Interviewer: The target is an XRE family transcriptional regulator from Eubacteriales: MGRRINEKNAKKHKVNICGEWIKYVRTGHYDKYHPKISQDTLIARLQTRGLMMKRSSLSRIETGCRALTDLEVVYFAEALRVPVTFLYEGTNKQMPKTEDLSSMVAERDEKELE

The starting antibody Fv, numbered sequentially along each chain, is: VH: EVQLVESGGGLVKPGGSLKLSCTASGFTFPPYVMSWVRQTPEKRLEWVAFINGIVGSIYYPDTVKGRFTISRDNAENTLYLQMSSLKSEDTAIYYCARQSSPLLDYWGLGTTLTVSS VL: DIQMTQSPSSLSASLGGRVTITCKASQDIDNELAWYQHKPGKGPRLLIHYADTLQPGIPSRFSGSGSGRDYSFSISNLEPEDVATYYCLQYIQYHSFGAGTKLELK

The predicted pose of the binder on its target:
């Protein structure tokens, strides 16, 4: 059945890998010491640390539709109080699925080889 | 030792303009977020602005947005606050402060702005 | 929008005595609270960060404690140089200062 074609095409639009883990921590799934906070609260924490972020930009980061710089990832890690490495990999115990990584890399390599 | 020295305060009429300076020494200036904080005559502390030289972020609370402009010159280790459309409620002692994310760890001696007729 | 309620607004105490100042936050600030000392003609001096951690060079007679919304700052063995105004600052989201506590000696 052609159902998986639509799922793979949806993942072609991600331009960051940290956004899902930013949302994961922000929505209270990291541990009991990291309760859910709103996007506005996270923006306020980022501002206190010297990074200005619009709510629309944060929403696009969390859905994978806005690129992140390595500098921005550091601010997110500090504001969320998690290791920078968690934002790239989720946990030390679990890597992103190979299917998700391969889809992102394969799409980019084909365009770059042209 | 860390030193922050403000200057440029004075007496200004309402609607006037003034530019404050803060010269920094004793640390590597460019990577630090720098802030202006003021103490009102009622002795309340109010945050006025910050500027992040690394990611280019600048922030103002609504009380000064559109009237104040923070800037920095990393080559001269100097922080600025350009103030315009001054009001009597802007009367305060203005402090330059270094931010060691997110903490304001060193402050200058302050420079006084008085806005009166 | 975190409001800091600092108490008392002023107090007097004797040399060698002990004073305690409190700050209450309008919501949980997870120990992201600092205490400052401010003397006329000088800039604020950071004494304590993260609710209870003394800055380097600050005498151990200064202390802080608390959690959640409720925080305390104490000075023991009061000395003449402790005459100042003291402020709390929350820094978990934005910066909000307490209104200050003026300390005088009897």
């Amino acid at each position: 059945m052609g159902r998986r074609i639509n799922e793979k095409n949806a993942k072609k639009h991600k331009v960051n890998i940290c956004g899902e883990w930013i949302k994961y921590v922000r929505t209270g799934h990291y541990d009991k010491y990291h309760p859910k906070i709103s996007q506005d609260t996270l923006i306020a924490r980022l501002q206190t640390r010297g990074l200005m972020m619009k709510r629309s930009s944060l929403s696009r980061i969390e859905t994978g539709c806005r690129a992140l710089t390595d500098l921005e990832v550091v601010y997110f890690a500090e504001a969320l109080r998690v290791p920078v490495t968690f934002l790239y990999e989720g946990t030390n115990k679990q890597m992103p699925k190979t299917e998700d990584l391969s889809s992102m890399v394969a799409e980019r390599d084909e365009k770059e080889l042209e | 030792e860390v030193q922050l020295v403000e200057s440029g305060g004075g007496l200004v009429k309402p609607g006037g303009s003034l530019k404050l300076s803060c010269t920094a020494s004793g640390f590597t200036f460019p990577p630090y977020v720098m802030s202006w904080v003021r103490q009102t005559p009622e002795k309340r502390l109010e945050w006025v602005a910050f500027i992040n030289g690394i990611v280019g972020s600048i922030y103002y609370p609504d009380t000064v947005k559109g009237r104040f402009t923070i800037s920095r010159d990393n080559a001269e280790n100097t922080l600025y606050l350009q103030m315009s459309s001054l009001k009597s409620e802007d009367t305060a002692i203005y402090y330059c402060a270094r931010q060691s994310s997110p903490l304001l760890d060193y402050w200058g001696l302050g420079t006084t702005l008085t806005v009166s007729s | 929008d975190i409001q800091m309620t600092q108490s008392p607004s002023s107090l007097s105490a004797s040399l060698g005595g002990r004073v305690t100042i409190t700050c209450k936050a309008s919501q949980d600030i997870d120990n992201e609270l600092a205490w400052y000392q401010h003397k006329p003609g000088k800039g604020p001096r950071l004494l304590i960060h993260y609710a209870d951690t003394l800055q380097p060079g600050i005498p151990s007679r200064f202390s802080g404690s608390g959690s959640g919304r409720d925080y305390s700052f104490s000075i023991s063995n009061l000395e003449p140089e402790d005459v100042a105004t003291y402020y709390c600052l929350q820094y978990i989201q934005y910066h909000s200062f307490g209104a200050g506590t003026k300390l005088e000696l009897k």

Where do they meet?

Designer: Mainly at the target's helix from Ala44 to Arg49 and the loop from Gly50 to Met52, with Leu71, Tyr75, Glu78 and Arg81 nearby. Binder residues carry a VH or VL label; the rest are the target's. All structures and outcomes here come from computation, not the lab.

Interviewer: Do VH Ile54 to Leu and Ser101 to Gly weaken or strengthen the association?

Designer: They are predicted to strengthen it, and become the baseline. VH Leu54 only grazes Leu71, where isoleucine packed. VH Gly101 gives up serine's hydrogen bond to Glu78 and brushes Thr48 and Arg49. These contacts don't explain the gain.

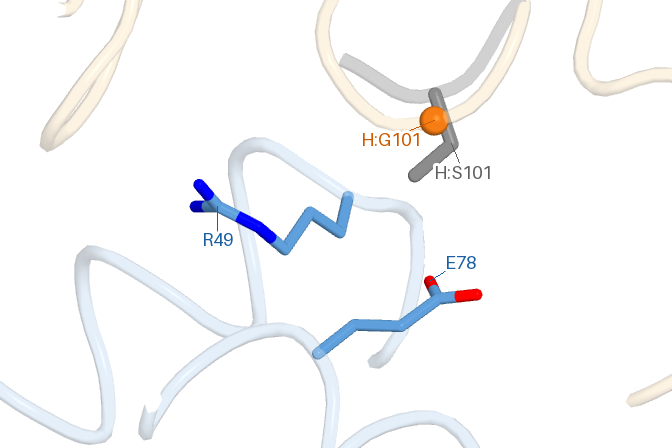
VH Ser101 to Gly near Arg49 and Glu78, with the old side chain gray, the new orange and target residues blue. In every panel, a dashed line is a polar contact in that particular model; some don't hold up in repeat predictions, and the text doesn't count them.

Interviewer: Might VH Val33 to Ile and Pro102 to Leu, with VL Glu32 to Ala and Gln93 to Val, make a weaker binder?

Designer: Yes, far weaker in prediction, with no reliable docking. VL Glu32 had salt bridges to Arg49 and Arg81, which alanine cannot make, and VH Pro102 lay against Thr48 and Arg49. Either change could matter.

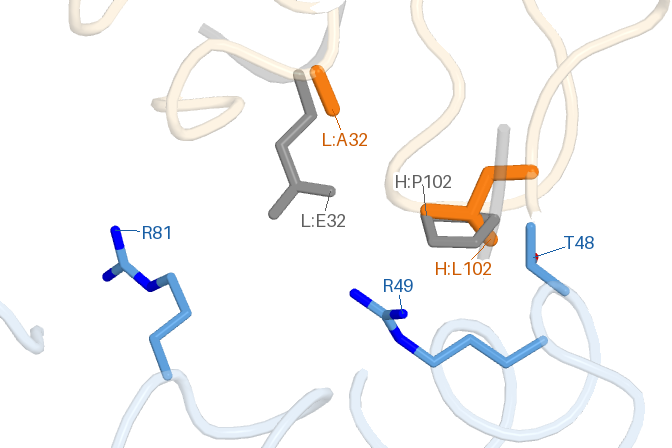
VH Pro102 to Leu and VL Glu32 to Ala, with Thr48, Arg49 and Arg81.

Interviewer: Say whether VH Val33 to Phe and Gly101 to Tyr, with VL Asp30 to Glu and Tyr94 to Phe, hurt or help.

Designer: They hurt predicted binding badly, leaving no trustworthy pose. Both VH changes put rings where small residues skimmed the stretch from Thr48 to Gly50, so crowding is plausible.

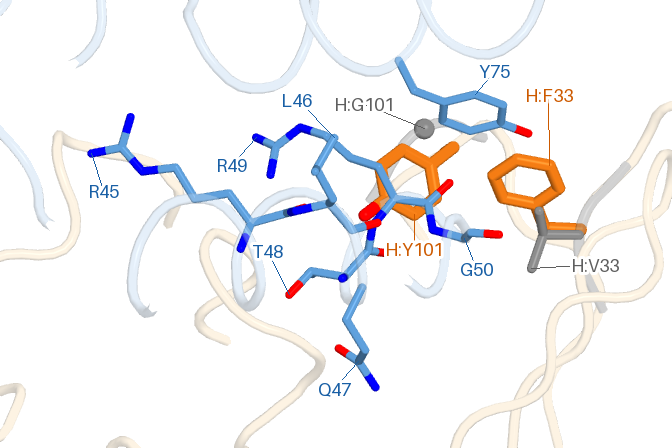
VH Gly101 to Tyr and Val33 to Phe, laid onto the earlier pose, beside Arg45 through Gly50 and Tyr75.

Interviewer: Do VH Ser57 to Val and VL Glu32 to Gln loosen or tighten the complex?

Designer: They loosen it greatly in the model. VH Val57 loses serine's packing on Leu51 and Met52 and its hydrogen bond to the Met52 backbone. Neutral VL Gln32 replaces the salt bridges to Arg49 and Arg81 with a hydrogen bond to Arg49. Both losses probably contribute.

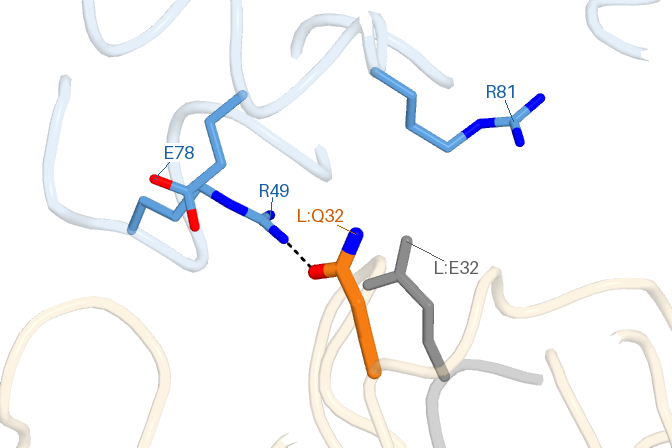
VL Glu32 to Gln, with Arg49, Glu78 and Arg81.

Interviewer: I wonder whether VH Ser57 to Asp and Pro102 to Ala, with VL Ile92 to Asp and Gln93 to Glu, give a weaker binder.

Designer: Yes, a weaker one is predicted. VL Asp92 gains salt bridges to Arg45, Arg49 and Arg81, and VL Glu93 to Arg45. But VH Asp57 leaves Leu51, and VH Asn52 loses Gly50 packing and its bond to Tyr75. Added charge pairs apparently don't compensate.

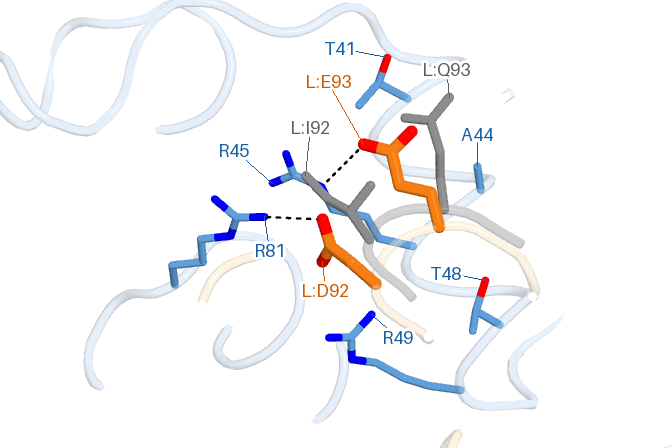
VL Ile92 to Asp and Gln93 to Glu, with Arg45, Arg49 and Arg81.

Interviewer: Tell me whether VH Phe50 to Leu, Asn52 to Gln, Ser57 to Asn and Tyr59 to Asp hurt or help.

Designer: They hurt, by prediction. VH Phe50 covered Gln47, Gly50 and Met52, while leucine hardly reaches Gln47. VH Gln52 loses the Tyr75 bond and VH Asn57 the Met52 backbone bond, although VH Asp59 gains one to Gln47.

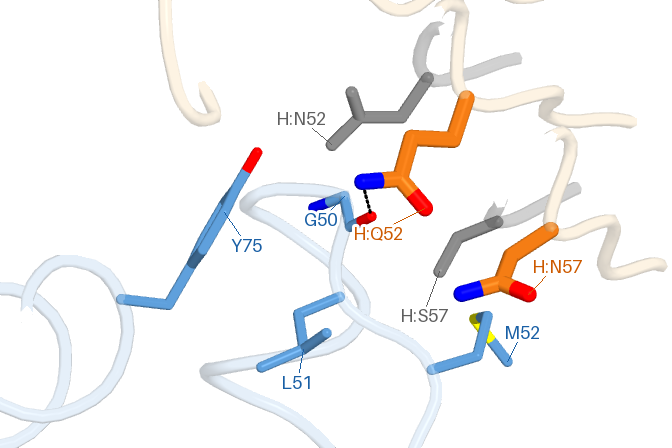
VH Asn52 to Gln and Ser57 to Asn, with Gly50, Leu51, Met52 and Tyr75.

Interviewer: Do VH Leu54 to Tyr, Tyr59 to Thr and Gly101 to Glu, with VL Ile92 to Leu, weaken or strengthen binding?

Designer: They are expected to weaken it. VH Glu101 sits near Glu78, where like charges probably repel. VH Tyr54 finds no stable contact, VH Thr59 loses Met52, and VL Leu92 keeps Arg45 but drops its backbone bond to Arg49.

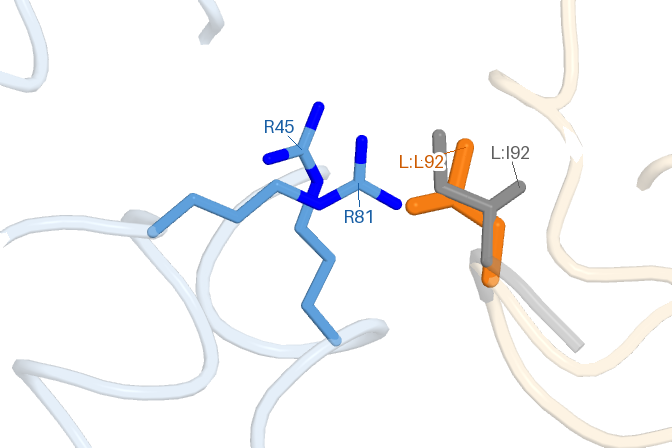
VL Ile92 to Leu, with Arg45 and Arg81.

Interviewer: Is the binder weaker with VH Asn52 to Ile, Ser57 to Phe, Tyr59 to Asn and Gln99 to Asp?

Designer: Yes, much weaker as modelled, with no dependable placement. VH Asn52, Ser57 and Gln99 hydrogen-bonded to the backbone at Gly50, Met52 and Thr48 respectively. Their replacement side chains cannot ordinarily donate hydrogen bonds, a likely cause.

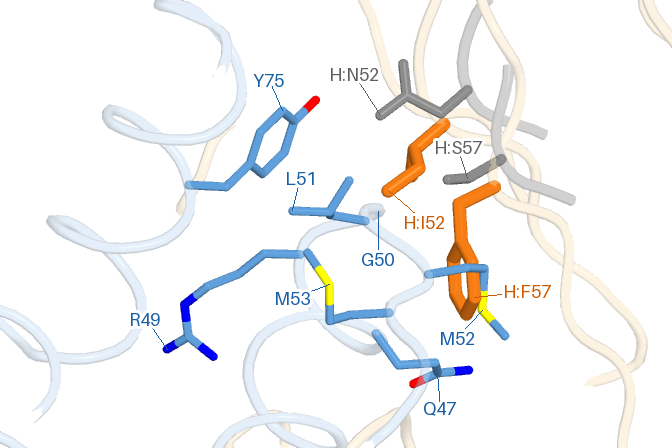
VH Ser57 to Phe and Asn52 to Ile, laid onto the earlier pose, near Gly50, Leu51, Met52 and Tyr75.

Interviewer: Say whether VH Tyr59 to Asn, with VL Leu33 to Val, Ile92 to Gln and Tyr94 to Glu, hurts or helps.

Designer: The set helps predicted binding and becomes the baseline. VL Gln92 hydrogen-bonds to Arg45, where isoleucine packed, and VL Asp30 gains a salt bridge there. VL Glu94 largely withdraws, but VL Tyr91 picks up a backbone bond to Thr48. VH Asn59 retains Met52, and VL Val33 makes no lasting contact. Polar partners may suit Arg45, though no change is isolated.

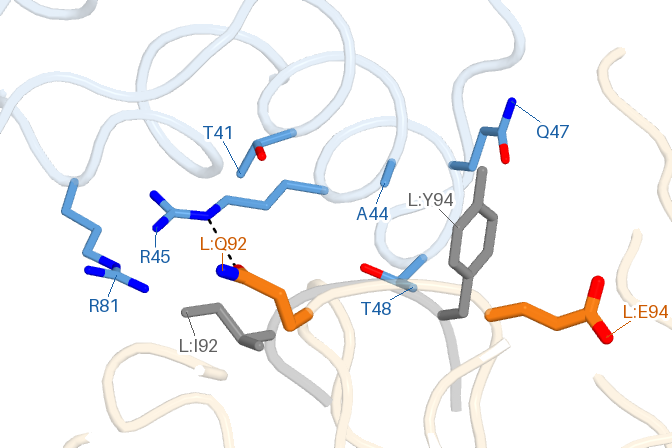
VL Ile92 to Gln and Tyr94 to Glu, with Ala44, Arg45, Gln47 and Thr48.

Interviewer: Do VH Ile58 to Tyr and VL Asp30 to Tyr weaken or strengthen the association?

Designer: They strengthen it in prediction, and both join the baseline. VL Tyr30 trades salt bridges to Arg45 and Arg81 for packing on Pro35 and Ile37, a nonpolar patch suited to a ring. VL Gln92 adds a bond to the Thr41 backbone. VH residue 58 just skims Met52 either way, so I suspect VL Tyr30 matters more.

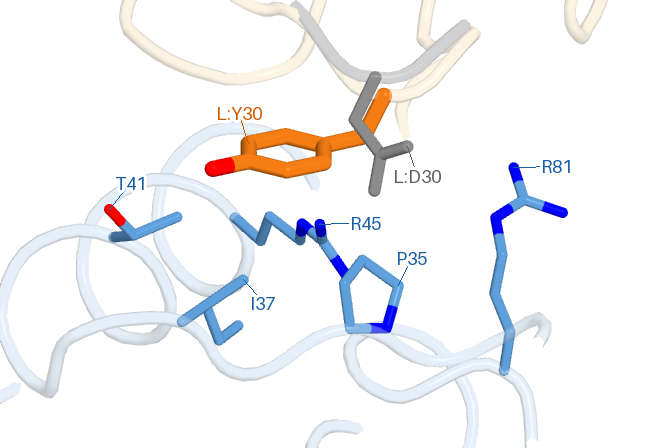
VL Asp30 to Tyr, with Pro35, Ile37, Thr41, Arg45 and Arg81.

Interviewer: Could you tell me if VH Pro102 to Ser and VL Gln93 to Glu make it weaker?

Designer: Yes, far weaker, the prediction says. VH Ser102 still touches Thr48 and Arg49, and VL Glu93 gains an Arg45 salt bridge, but packing on Met52, Leu71 and Pro35 thins elsewhere. Proline's rigidity may help position the binder.

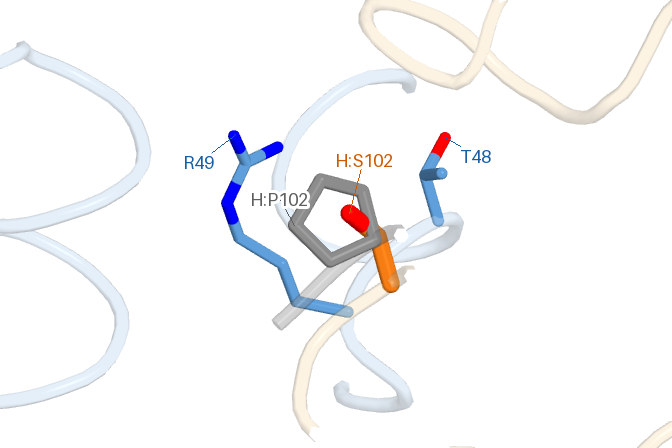
VH Pro102 to Ser, with Thr48 and Arg49.

Interviewer: Do VH Ser57 to Phe, Tyr58 to Gln and Pro102 to Lys, with VL Tyr30 to Arg, hurt or help?

Designer: They hurt modelled binding severely, and no credible pose emerges. Phenylalanine may crowd Leu51 and Met52, where VH Ser57 fitted, while both new positive charges approach an arginine-rich surface.

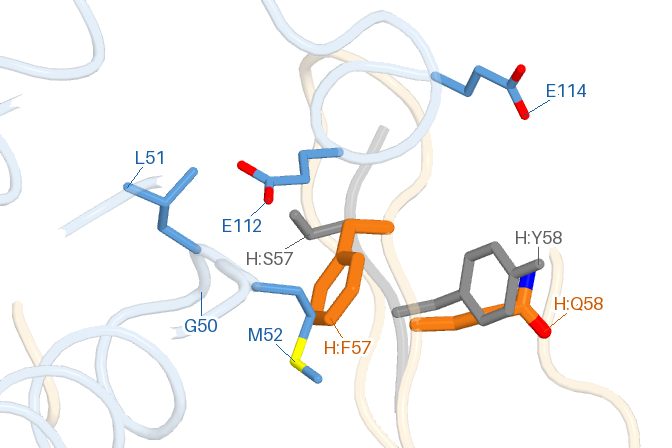
VH Ser57 to Phe and Tyr58 to Gln, laid onto the earlier pose, near Gly50, Leu51, Met52 and Glu114.

Interviewer: Do VH Gln99 to Ile and Gly101 to Pro weaken or strengthen it?

Designer: They weaken predicted binding sharply, with no convincing arrangement. Isoleucine cannot reproduce VH Gln99's bond to the Thr48 backbone, and proline may forbid a loop shape that glycine allows.

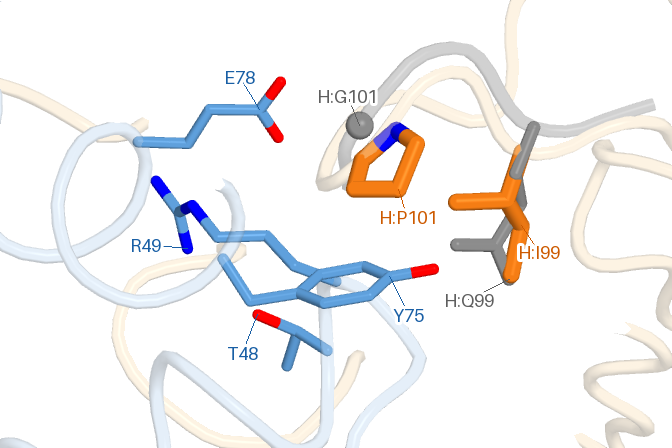
VH Gly101 to Pro and Gln99 to Ile, laid onto the earlier pose, with Thr48, Arg49, Tyr75 and Glu78.

Interviewer: Might VH Gly56 to Asp and VL Tyr91 to Ile give a weaker binder?

Designer: Not weaker, just about equivalent in prediction, so the baseline stands. VL residue 91 binds Thr48 through its own backbone, which isoleucine preserves. VH Asp56 loses only glycine's faint touch on Glu114, though neighboring VH Val55 slips off Leu51 and Leu71.

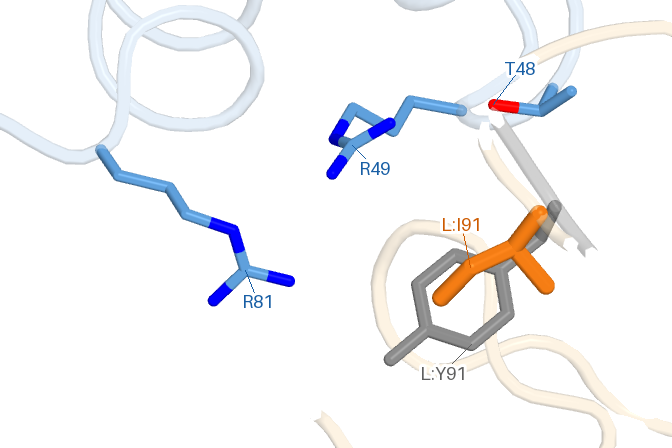
VL Tyr91 to Ile, with Thr48, Arg49 and Arg81.

Interviewer: Say whether VH Leu54 to Ile and Pro102 to Val hurt or help.

Designer: They hurt considerably, as computed. VH Ile54 only brushes Leu71, where leucine packs in this baseline. VH Val102 keeps Thr48 and Arg49, yet VL contacts shift: VL Tyr30 leaves Ile37 and VL Tyr91 loses its Thr48 bond. Losing proline may again matter, though it never changes alone.

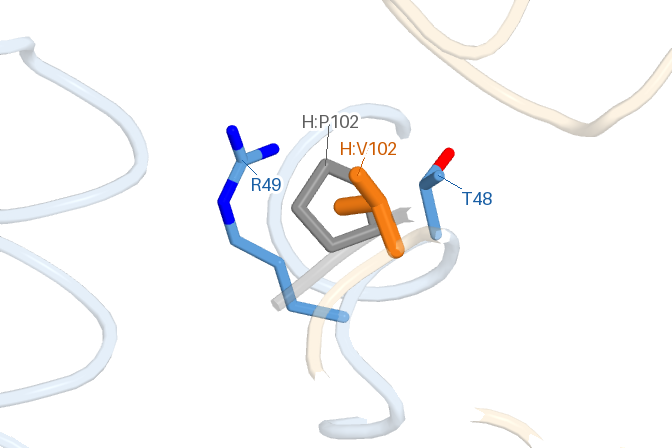
VH Pro102 to Val, with Thr48 and Arg49.

Interviewer: Which design comes out best?

Designer: The round ten baseline, with a confident modelled interface and far better predicted binding than the start. It carries VH Leu54, Tyr58, Asn59 and Gly101, and VL Tyr30, Val33, Gln92 and Glu94: VH: EVQLVESGGGLVKPGGSLKLSCTASGFTFPPYVMSWVRQTPEKRLEWVAFINGLVGSYNYPDTVKGRFTISRDNAENTLYLQMSSLKSEDTAIYYCARQSGPLLDYWGLGTTLTVSS VL: DIQMTQSPSSLSASLGGRVTITCKASQDIYNEVAWYQHKPGKGPRLLIHYADTLQPGIPSRFSGSGSGRDYSFSISNLEPEDVATYYCLQYQQEHSFGAGTKLELK

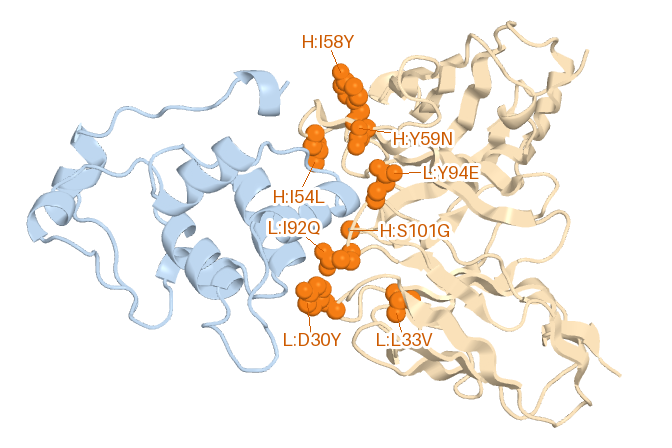
The final complex, target pale blue and binder pale orange, with side chains that differ from the start as orange spheres.

Interviewer: What does this target want from a binder?

Designer: The predictions favor hydrogen-bond donors at VH Asn52, Ser57 and Gln99 for its backbone around Thr48 to Met52. They favor nonpolar packing from VH Phe50 over Gly50 and Met52, VH Leu54 and Val55 on Leu71, VH Pro102 on Thr48 and Arg49, and VL Tyr30 on Pro35 and Ile37. Acidic VL Glu32 suits Arg49 and Arg81, and polar VL Gln92 suits Arg45.

With the caveat that every round combines changes, they argue against bulk at VH 33, 57 and 101, an acid near Glu78, replacing VH Pro102, and adding salt bridges at the expense of the fit around Gly50 and Met52.